# Nanobody substitutions against YhbY

Target, the ribosome assembly RNA-binding protein YhbY from Desulfobacterales: MEKLKGFEKKYLRGLAHGRKPLVLIGQKGVTPALFKAIDAALDTHELIKIKFNDFKEKDQKAAACDDIETQTGAVLVGTIGHMAIFYRPQADPDRRKIIIPGRPAKKNLSNI

Starting nanobody, numbered sequentially along the chain: QVQLQESGGGLVQAGGSLRLSCVASGRTFGVPIMVWFRQAPGKERKFVAAIGIVRTRYAESVKGRFTISRDNAKNTVHLQMNSLKPEDTAVYYCHSWGPAVFLGYWGKGTQVTVSS

Modelled complex:
């Protein structure tokens, strides 16, 4: 699997610039209910912002981001202040809405 | 390295049923989305069904007939295929989807043949 390149993450951060955060994370951290909300938001939007409210420690935010990546399969594409940006394309290639320049709109799946 | 192995394919008459399984082995923890694709002769692979944390998703052509499920304790995903049609004839592939979403791991496929 080819990882997102730095310029691809920069492109995605640019697309996210004007978006409002769809999920807020409070001091209780990333609960099971919150993972479900994140999963649903990614299913709908593919690219979302998550806002960390009242997080005092940088490593707490980093640990939460790692949990989100692991639990949802999303990729962290950047952080801006108290916001983190996550990307997860639709599992159905025909439903994908975000096109990353230099990658095919639909993956060629004929070869294994 | 992750390996995916499909099973449960075969020959069945139209209207019949098959249950496909995909067993993941190796370092498979953190695979939150599992997907079935199928490929008919001379065609591109097409999405069939996906199972994530909260939702399942189905291609329109299989809704109401196919059911995807998973057993995380056994690292296994199933595809129950009912009311099979000749159009469902294809090699069915299991695909794991993790944080590196554009290329994951693929099984070798299992042949499903539906005769009329």

All structures and binding effects here are predictions, not measurements, and may be mistaken.

1. In this model, G104H appears to leave the binder no better or worse at binding the target. In CDR3, glycine only grazes target M1, whereas histidine rests against it. Binder V101 meanwhile loses target P89, which may cancel any gain. The starting design remains the parent.

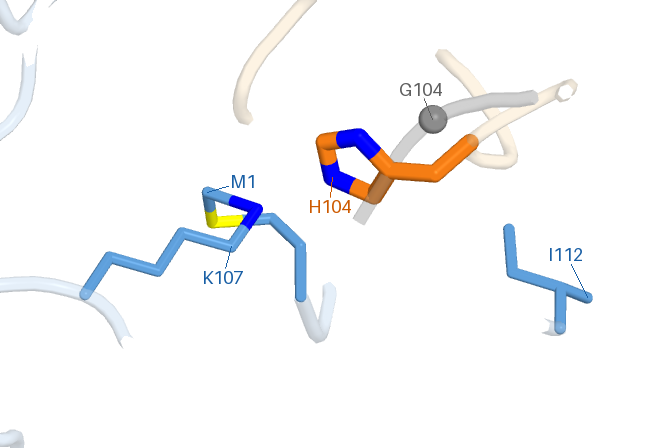
G104H with target M1, K107 and I112, the old side chain gray, the new one orange and target residues blue. Here and below, any dashes link polar atoms that lie close in one sampled model; a bond that most other predictions lack is treated as absent in the text.

2. For V35G/I53F/F102Y, the predicted effect on binding is strongly unfavorable. In the parent, V35 (CDR1) brushes target A91, I53 (CDR2) lies against target Q71 and T72, and F102 (CDR3) meets target M1, L4, Y87 and R103. The mutant cannot be placed reliably on the target, so no single substitution can be blamed. All three are dropped.

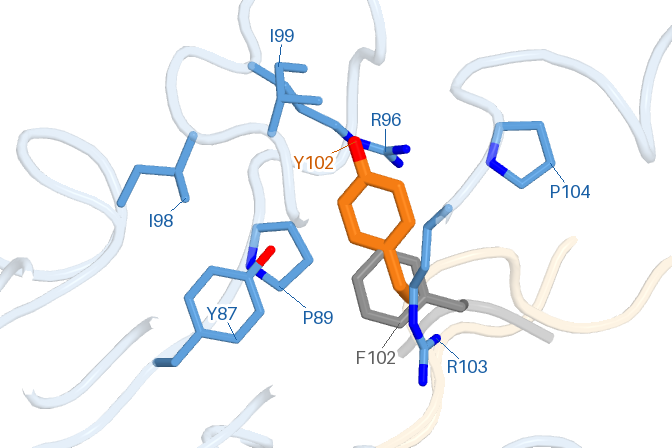
F102Y with target Y87, P89, R96, I98, I99, R103 and P104.

3. According to the prediction, I33K makes the binder much worse at holding the target. I33 in CDR1 sits against target R88, and with lysine no dependable binding mode emerges. A positive charge beside that arginine is a plausible cause. Isoleucine stays.

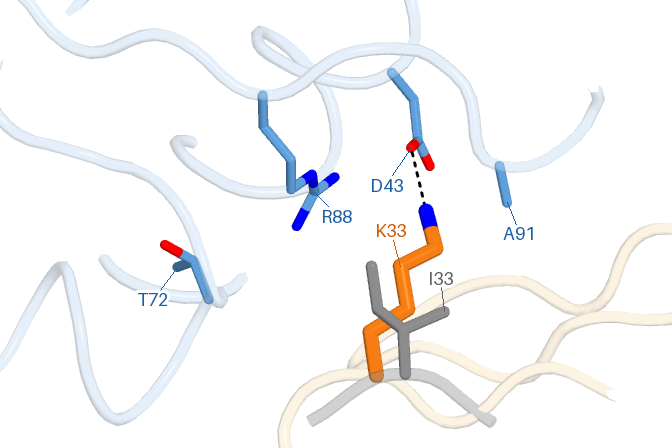
I33K with target D43, T72, R88 and A91.

4. If I53L/G98Y is introduced, binding is expected to weaken sharply. The pair reshapes the side chain lying on target Q71 and T72 and puts a ring in CDR3, where glycine skims target G73. The resulting complex is uncertain. Tyrosine may not fit there, but this mutant cannot separate the two effects, and it is discarded.

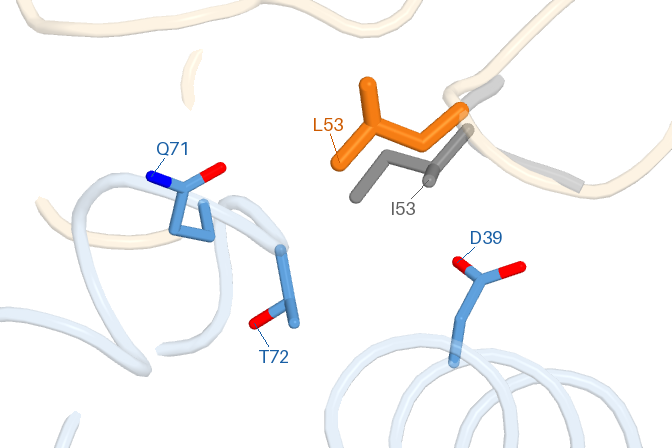
I53L with target D39, Q71 and T72, the mutant laid onto the parent's pose.

5. In this model, I53V appears to leave the binder worse at binding the target. Again there is no trustworthy placement. Valine is one carbon shorter than isoleucine and may fill the space by target Q71 and T72 less well. The parent is unchanged.

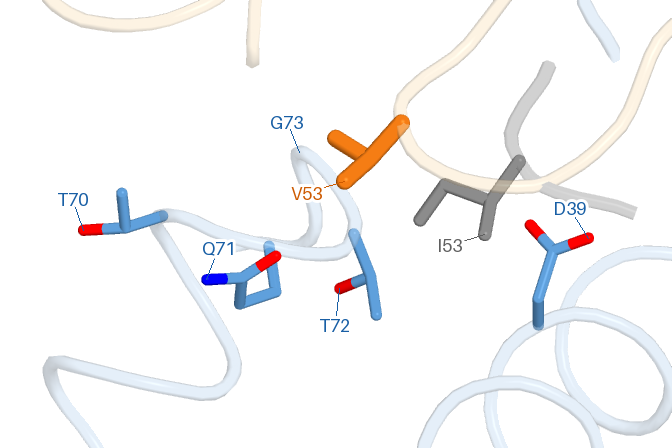
I53V with target D39, T70, Q71, T72 and G73.

6. V101I has essentially no predicted effect on binding. Valine in CDR3 contacts target P89, while isoleucine only brushes target E2. Binder F102 takes over P89 and gives up target M1, so the loop seems merely to trade contacts. The substitution is not kept.

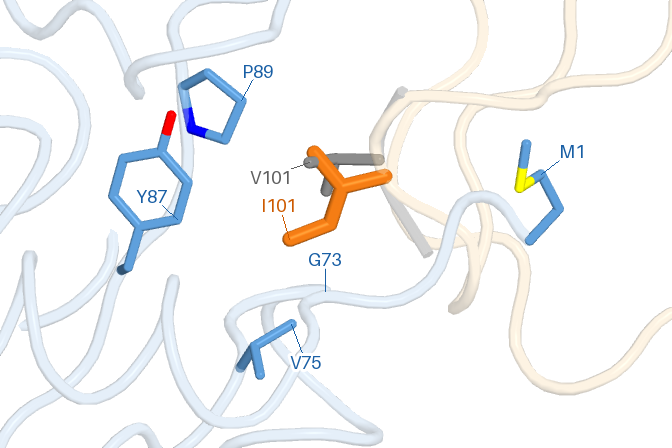
V101I with target M1, G73, V75, Y87 and P89.

7. According to the prediction, R57Y/A100D makes the binder no better or worse at holding the target. R57 in CDR2 forms a salt bridge with target D43 but also lies near the like charge of target R95. Tyrosine removes both interactions and simply leans on D43. In CDR3, where alanine has no lasting contact, D100 meets target K3 and L4 and hydrogen-bonds to the L4 backbone. Gains and losses may balance, and the parent stays.

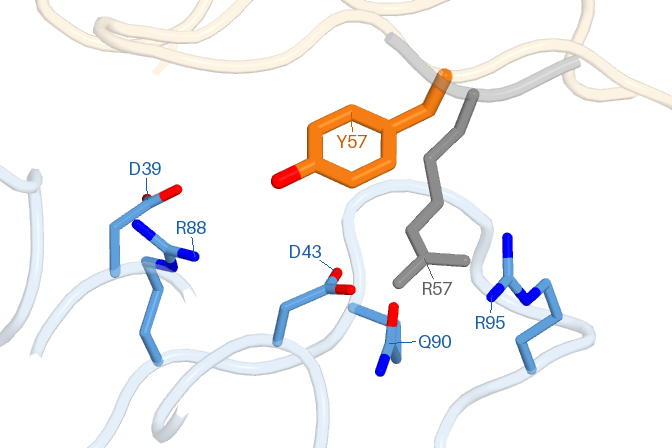
R57Y with target D39, D43, R88, Q90 and R95.

8. If G30W/I53L/V101D is introduced, binding is expected to improve. In CDR1, tryptophan turns a glancing contact with target T70 into packing and a hydrogen bond to its backbone. Residue 53 moves from target Q71 and T72 to F35 and D39 on another helix. D101 leaves target P89 and lightly touches target K3. The credit cannot be divided, but leucine is evidently tolerated here, which points toward G98Y as the difficulty in mutant 4. This mutant becomes the parent.

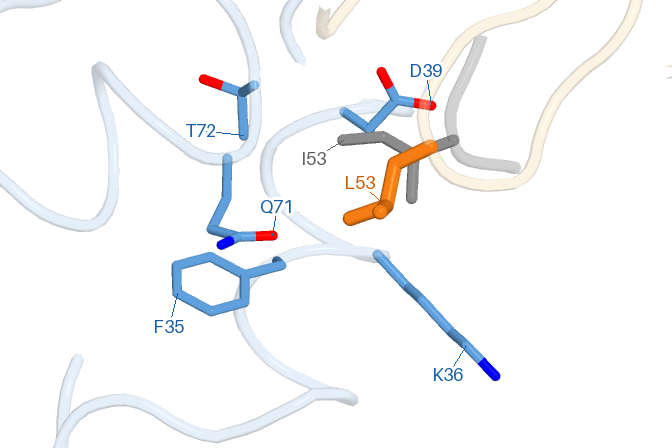
I53L with target F35, K36, D39, Q71 and T72.

9. In this model, I33F/D101L/F102W appears to leave the binder worse at binding the target. F33 keeps the contact with target R88, and L101 reaches target V75 and P89. Where F102 has no stable partner in this parent, W102 covers target M1 through L4 and V75, with backbone hydrogen bonds to M1 and E2. These added contacts do not explain the decline. The set is dropped.

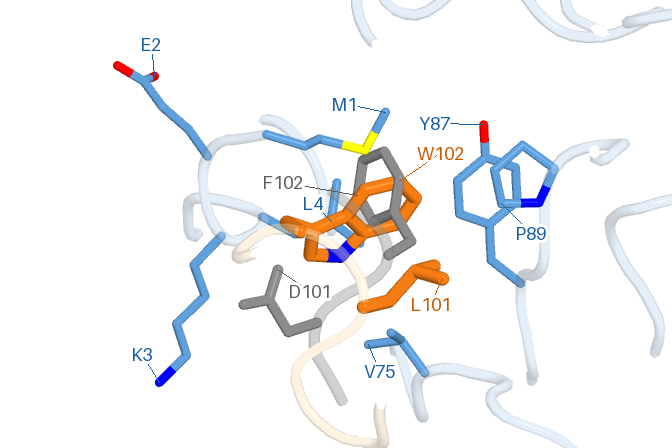
F102W and D101L with target M1, E2, K3, L4, V75, Y87 and P89.

10. The predicted effect of V54S on binding is favorable. This CDR2 residue still rests on target K36, but now hydrogen-bonds to target D39 through both side chain and backbone. A small hydroxyl group suits a carboxylate in a way valine cannot, which probably accounts for the gain. Binder F102 also picks up target M1 and V75. The mutant is the new parent.

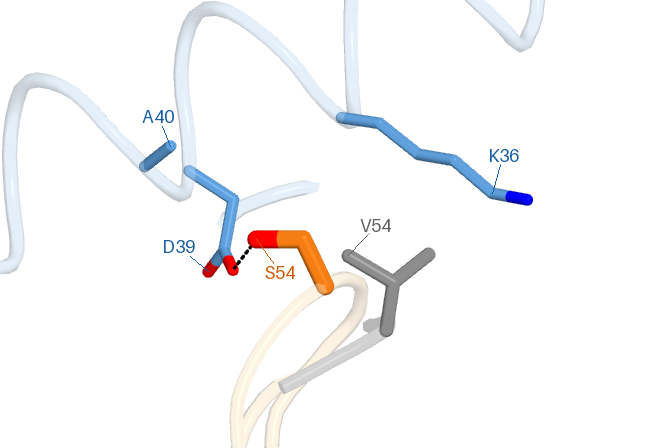
V54S with target K36, D39 and A40.

11. According to the prediction, S54V/R57K makes the binder worse at holding the target. Valine keeps target K36 but forfeits both hydrogen bonds to target D39, and the backbone bond from binder L53 to D39 also goes. K57 exchanges the salt bridge with target D43 for plain contact and a hydrogen bond to target Q90. Given mutant 10, losing serine could be enough to explain the result. Neither substitution is kept.

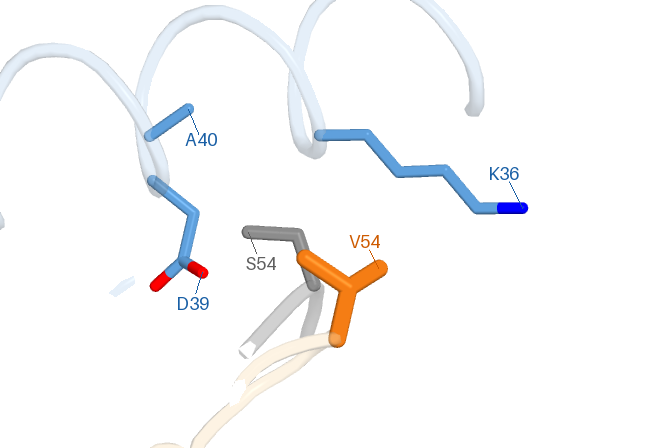
S54V with target K36, D39 and A40.

12. If S54P is introduced, binding is expected to weaken. Proline has neither a hydroxyl nor a backbone NH to offer target D39, and it scarcely reaches target K36. Binder L53 also slips from target F35 toward T72. The lost hydrogen bonds are the likely cause, and serine stays.

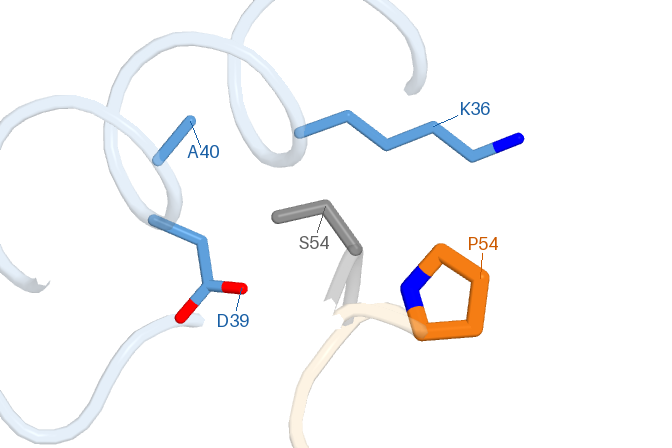
S54P with target K36, D39 and A40.

13. In this model, F102M appears to leave binding about the same. Methionine keeps target M1, V75 and P89, but loses target L4, Y87 and R88 and the backbone hydrogen bond to M1. The ring's wider reach seems to add little, and the parent is retained.

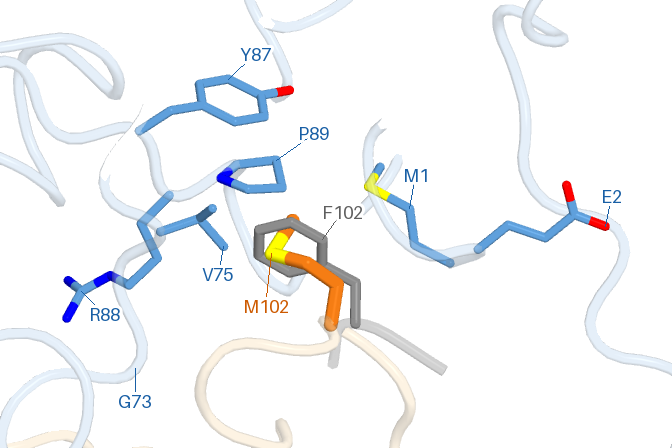
F102M with target M1, E2, G73, V75, Y87, R88 and P89.

14. For S54Y/F102I, the predicted effect on binding is unfavorable. Y54 lies across target F35, K36 and D39 without serine's hydrogen bonds, and binder L53 loses its hold on F35 and D39. I102 retains only target M1, L4 and V75. Tyrosine may be too long to place its hydroxyl and may crowd L53, though I102 could also contribute. Both are dropped.

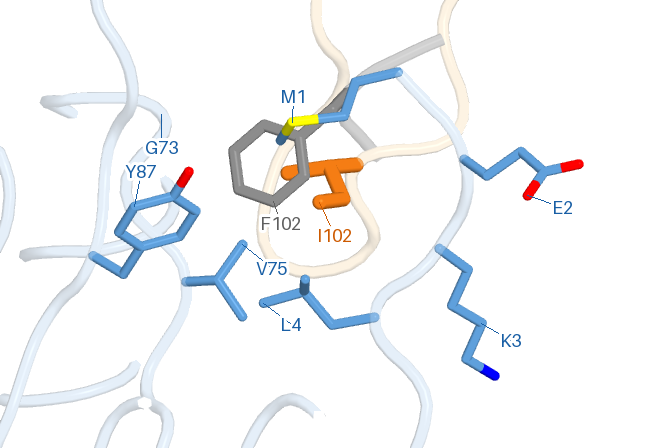
F102I with target M1, E2, K3, L4, G73, V75 and Y87.

15. According to the prediction, P32V/P99A/L103R makes the binder no better or worse at holding the target. V32 in CDR1 keeps target Q71 and T72 but loses G73. In CDR3, residue 99 leaves target T70 for R88 and P89 and forms a backbone hydrogen bond with target G73. R103 loses leucine's backbone bond to target M1 and finds no lasting partner. These changes may offset one another, and the parent stays.

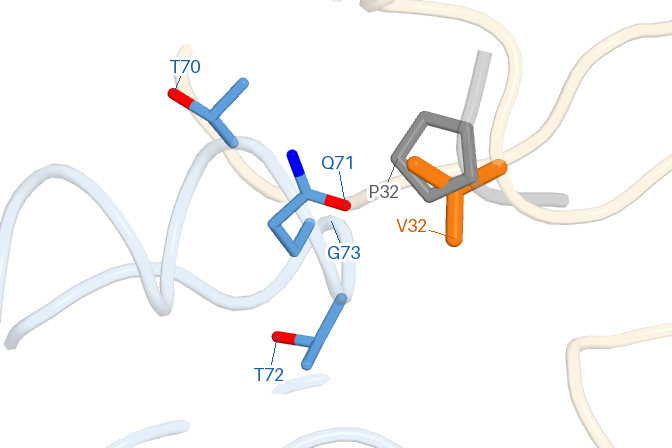
P32V with target T70, Q71, T72 and G73.

16. If R55N/Y58W/A100S is introduced, binding is expected to stay about the same. In CDR2, N55 keeps target A40 but replaces a salt bridge to target D43 and a hydrogen bond to target T44 with a hydrogen bond to D43. W58 gains a backbone bond to target R95, while S100, like alanine, only skims the surface. Binder S54 loses its bonds to target D39, so the contacts do not readily explain the tie. Nothing is carried forward.

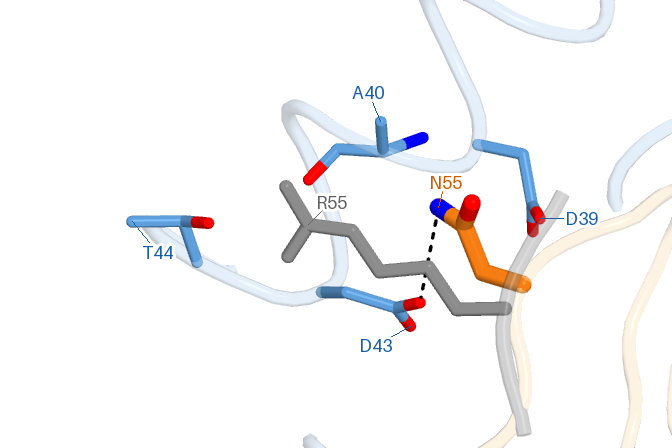
R55N with target D39, A40, D43 and T44.

17. In this model, P99A/L103Y appears to leave the binder better at binding the target. A99 again bonds to the target G73 backbone, plausibly because alanine has the NH that proline lacks, and it rests on target V75. Y103 loses the bond to target M1 and has no persistent contact, while binder W97 gains target R96 and a hydrogen bond to the P89 backbone. P99A also occurs in the neutral mutant 15, so its companions seem to matter. The pair is adopted as the parent.

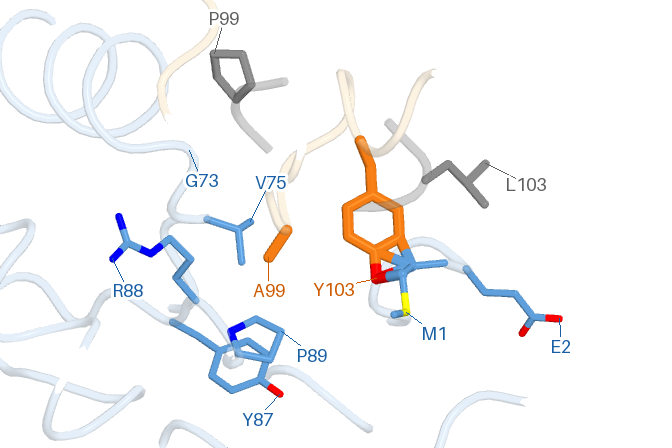
P99A and L103Y with target M1, E2, G73, V75, Y87, R88 and P89, the old binder laid onto the new pose.

18. The predicted effect of F29L/G52S/F102M on binding is favorable. Neither residue 29 in CDR1 nor residue 102 holds a stable target contact before or after. In CDR2, glycine only grazes target D39, whereas S52 hydrogen-bonds to it. This second serine is the likeliest contributor, although it is not tested alone. All three are kept.

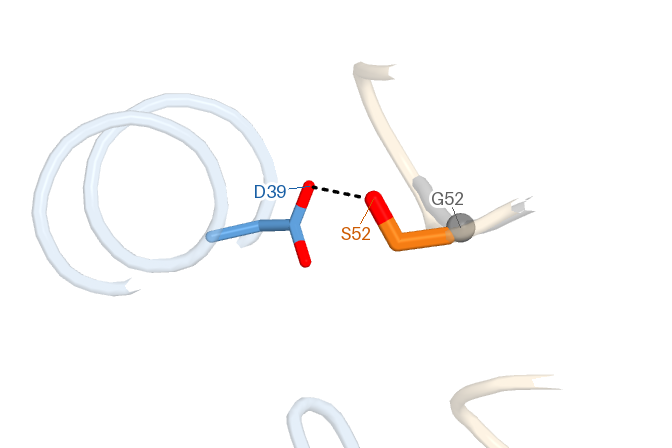
G52S with target D39.

Mutant 18 is the best design overall. It carries F29L/G30W/G52S/I53L/V54S/P99A/V101D/F102M/L103Y, has a confidently modelled interface and is predicted to bind far better than the starting nanobody.

Final sequence: QVQLQESGGGLVQAGGSLRLSCVASGRTLWVPIMVWFRQAPGKERKFVAAISLSRTRYAESVKGRFTISRDNAKNTVHLQMNSLKPEDTAVYYCHSWGAADMYGYWGKGTQVTVSS

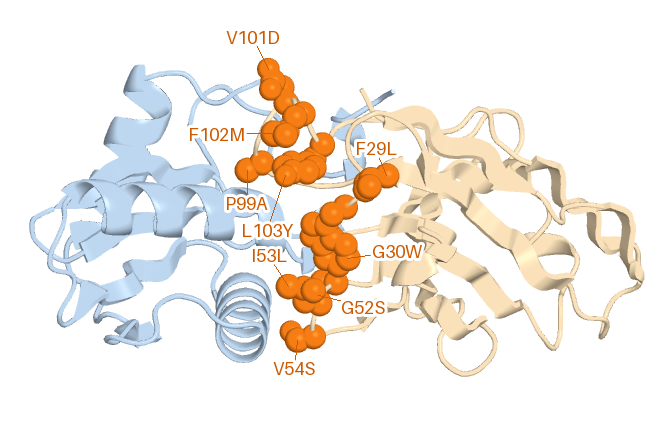
The final complex, with the target pale blue, the binder pale orange and side chains that differ from the start as orange spheres.

The predictions favor small hydrogen-bond donors around target D39. Serine at binder 54 has the clearest support, and serine at 52 probably helps. Between them, leucine at 53 covers target F35. On the same helix, target D43 pairs with binder R55 and R57, although mutants replacing either arginine alongside other substitutions come out level.

Around target T70 to G73, the favored design offers packing from W30 and P32 and hydrogen bonds to the target backbone from W30, A99 and Y103. The target loop from R88 to D92 is met by hydrophobic binder residues I33, V35, F47 and W97. Extra contact with the target's N-terminus brings no consistent predicted gain, and methionine serves as well as phenylalanine at binder 102.

The predictions argue against lysine at binder 33, valine at 53, and valine or proline at 54. Bulky aromatics at 53, 54 and 98 are also suspect, though each is seen only in combination.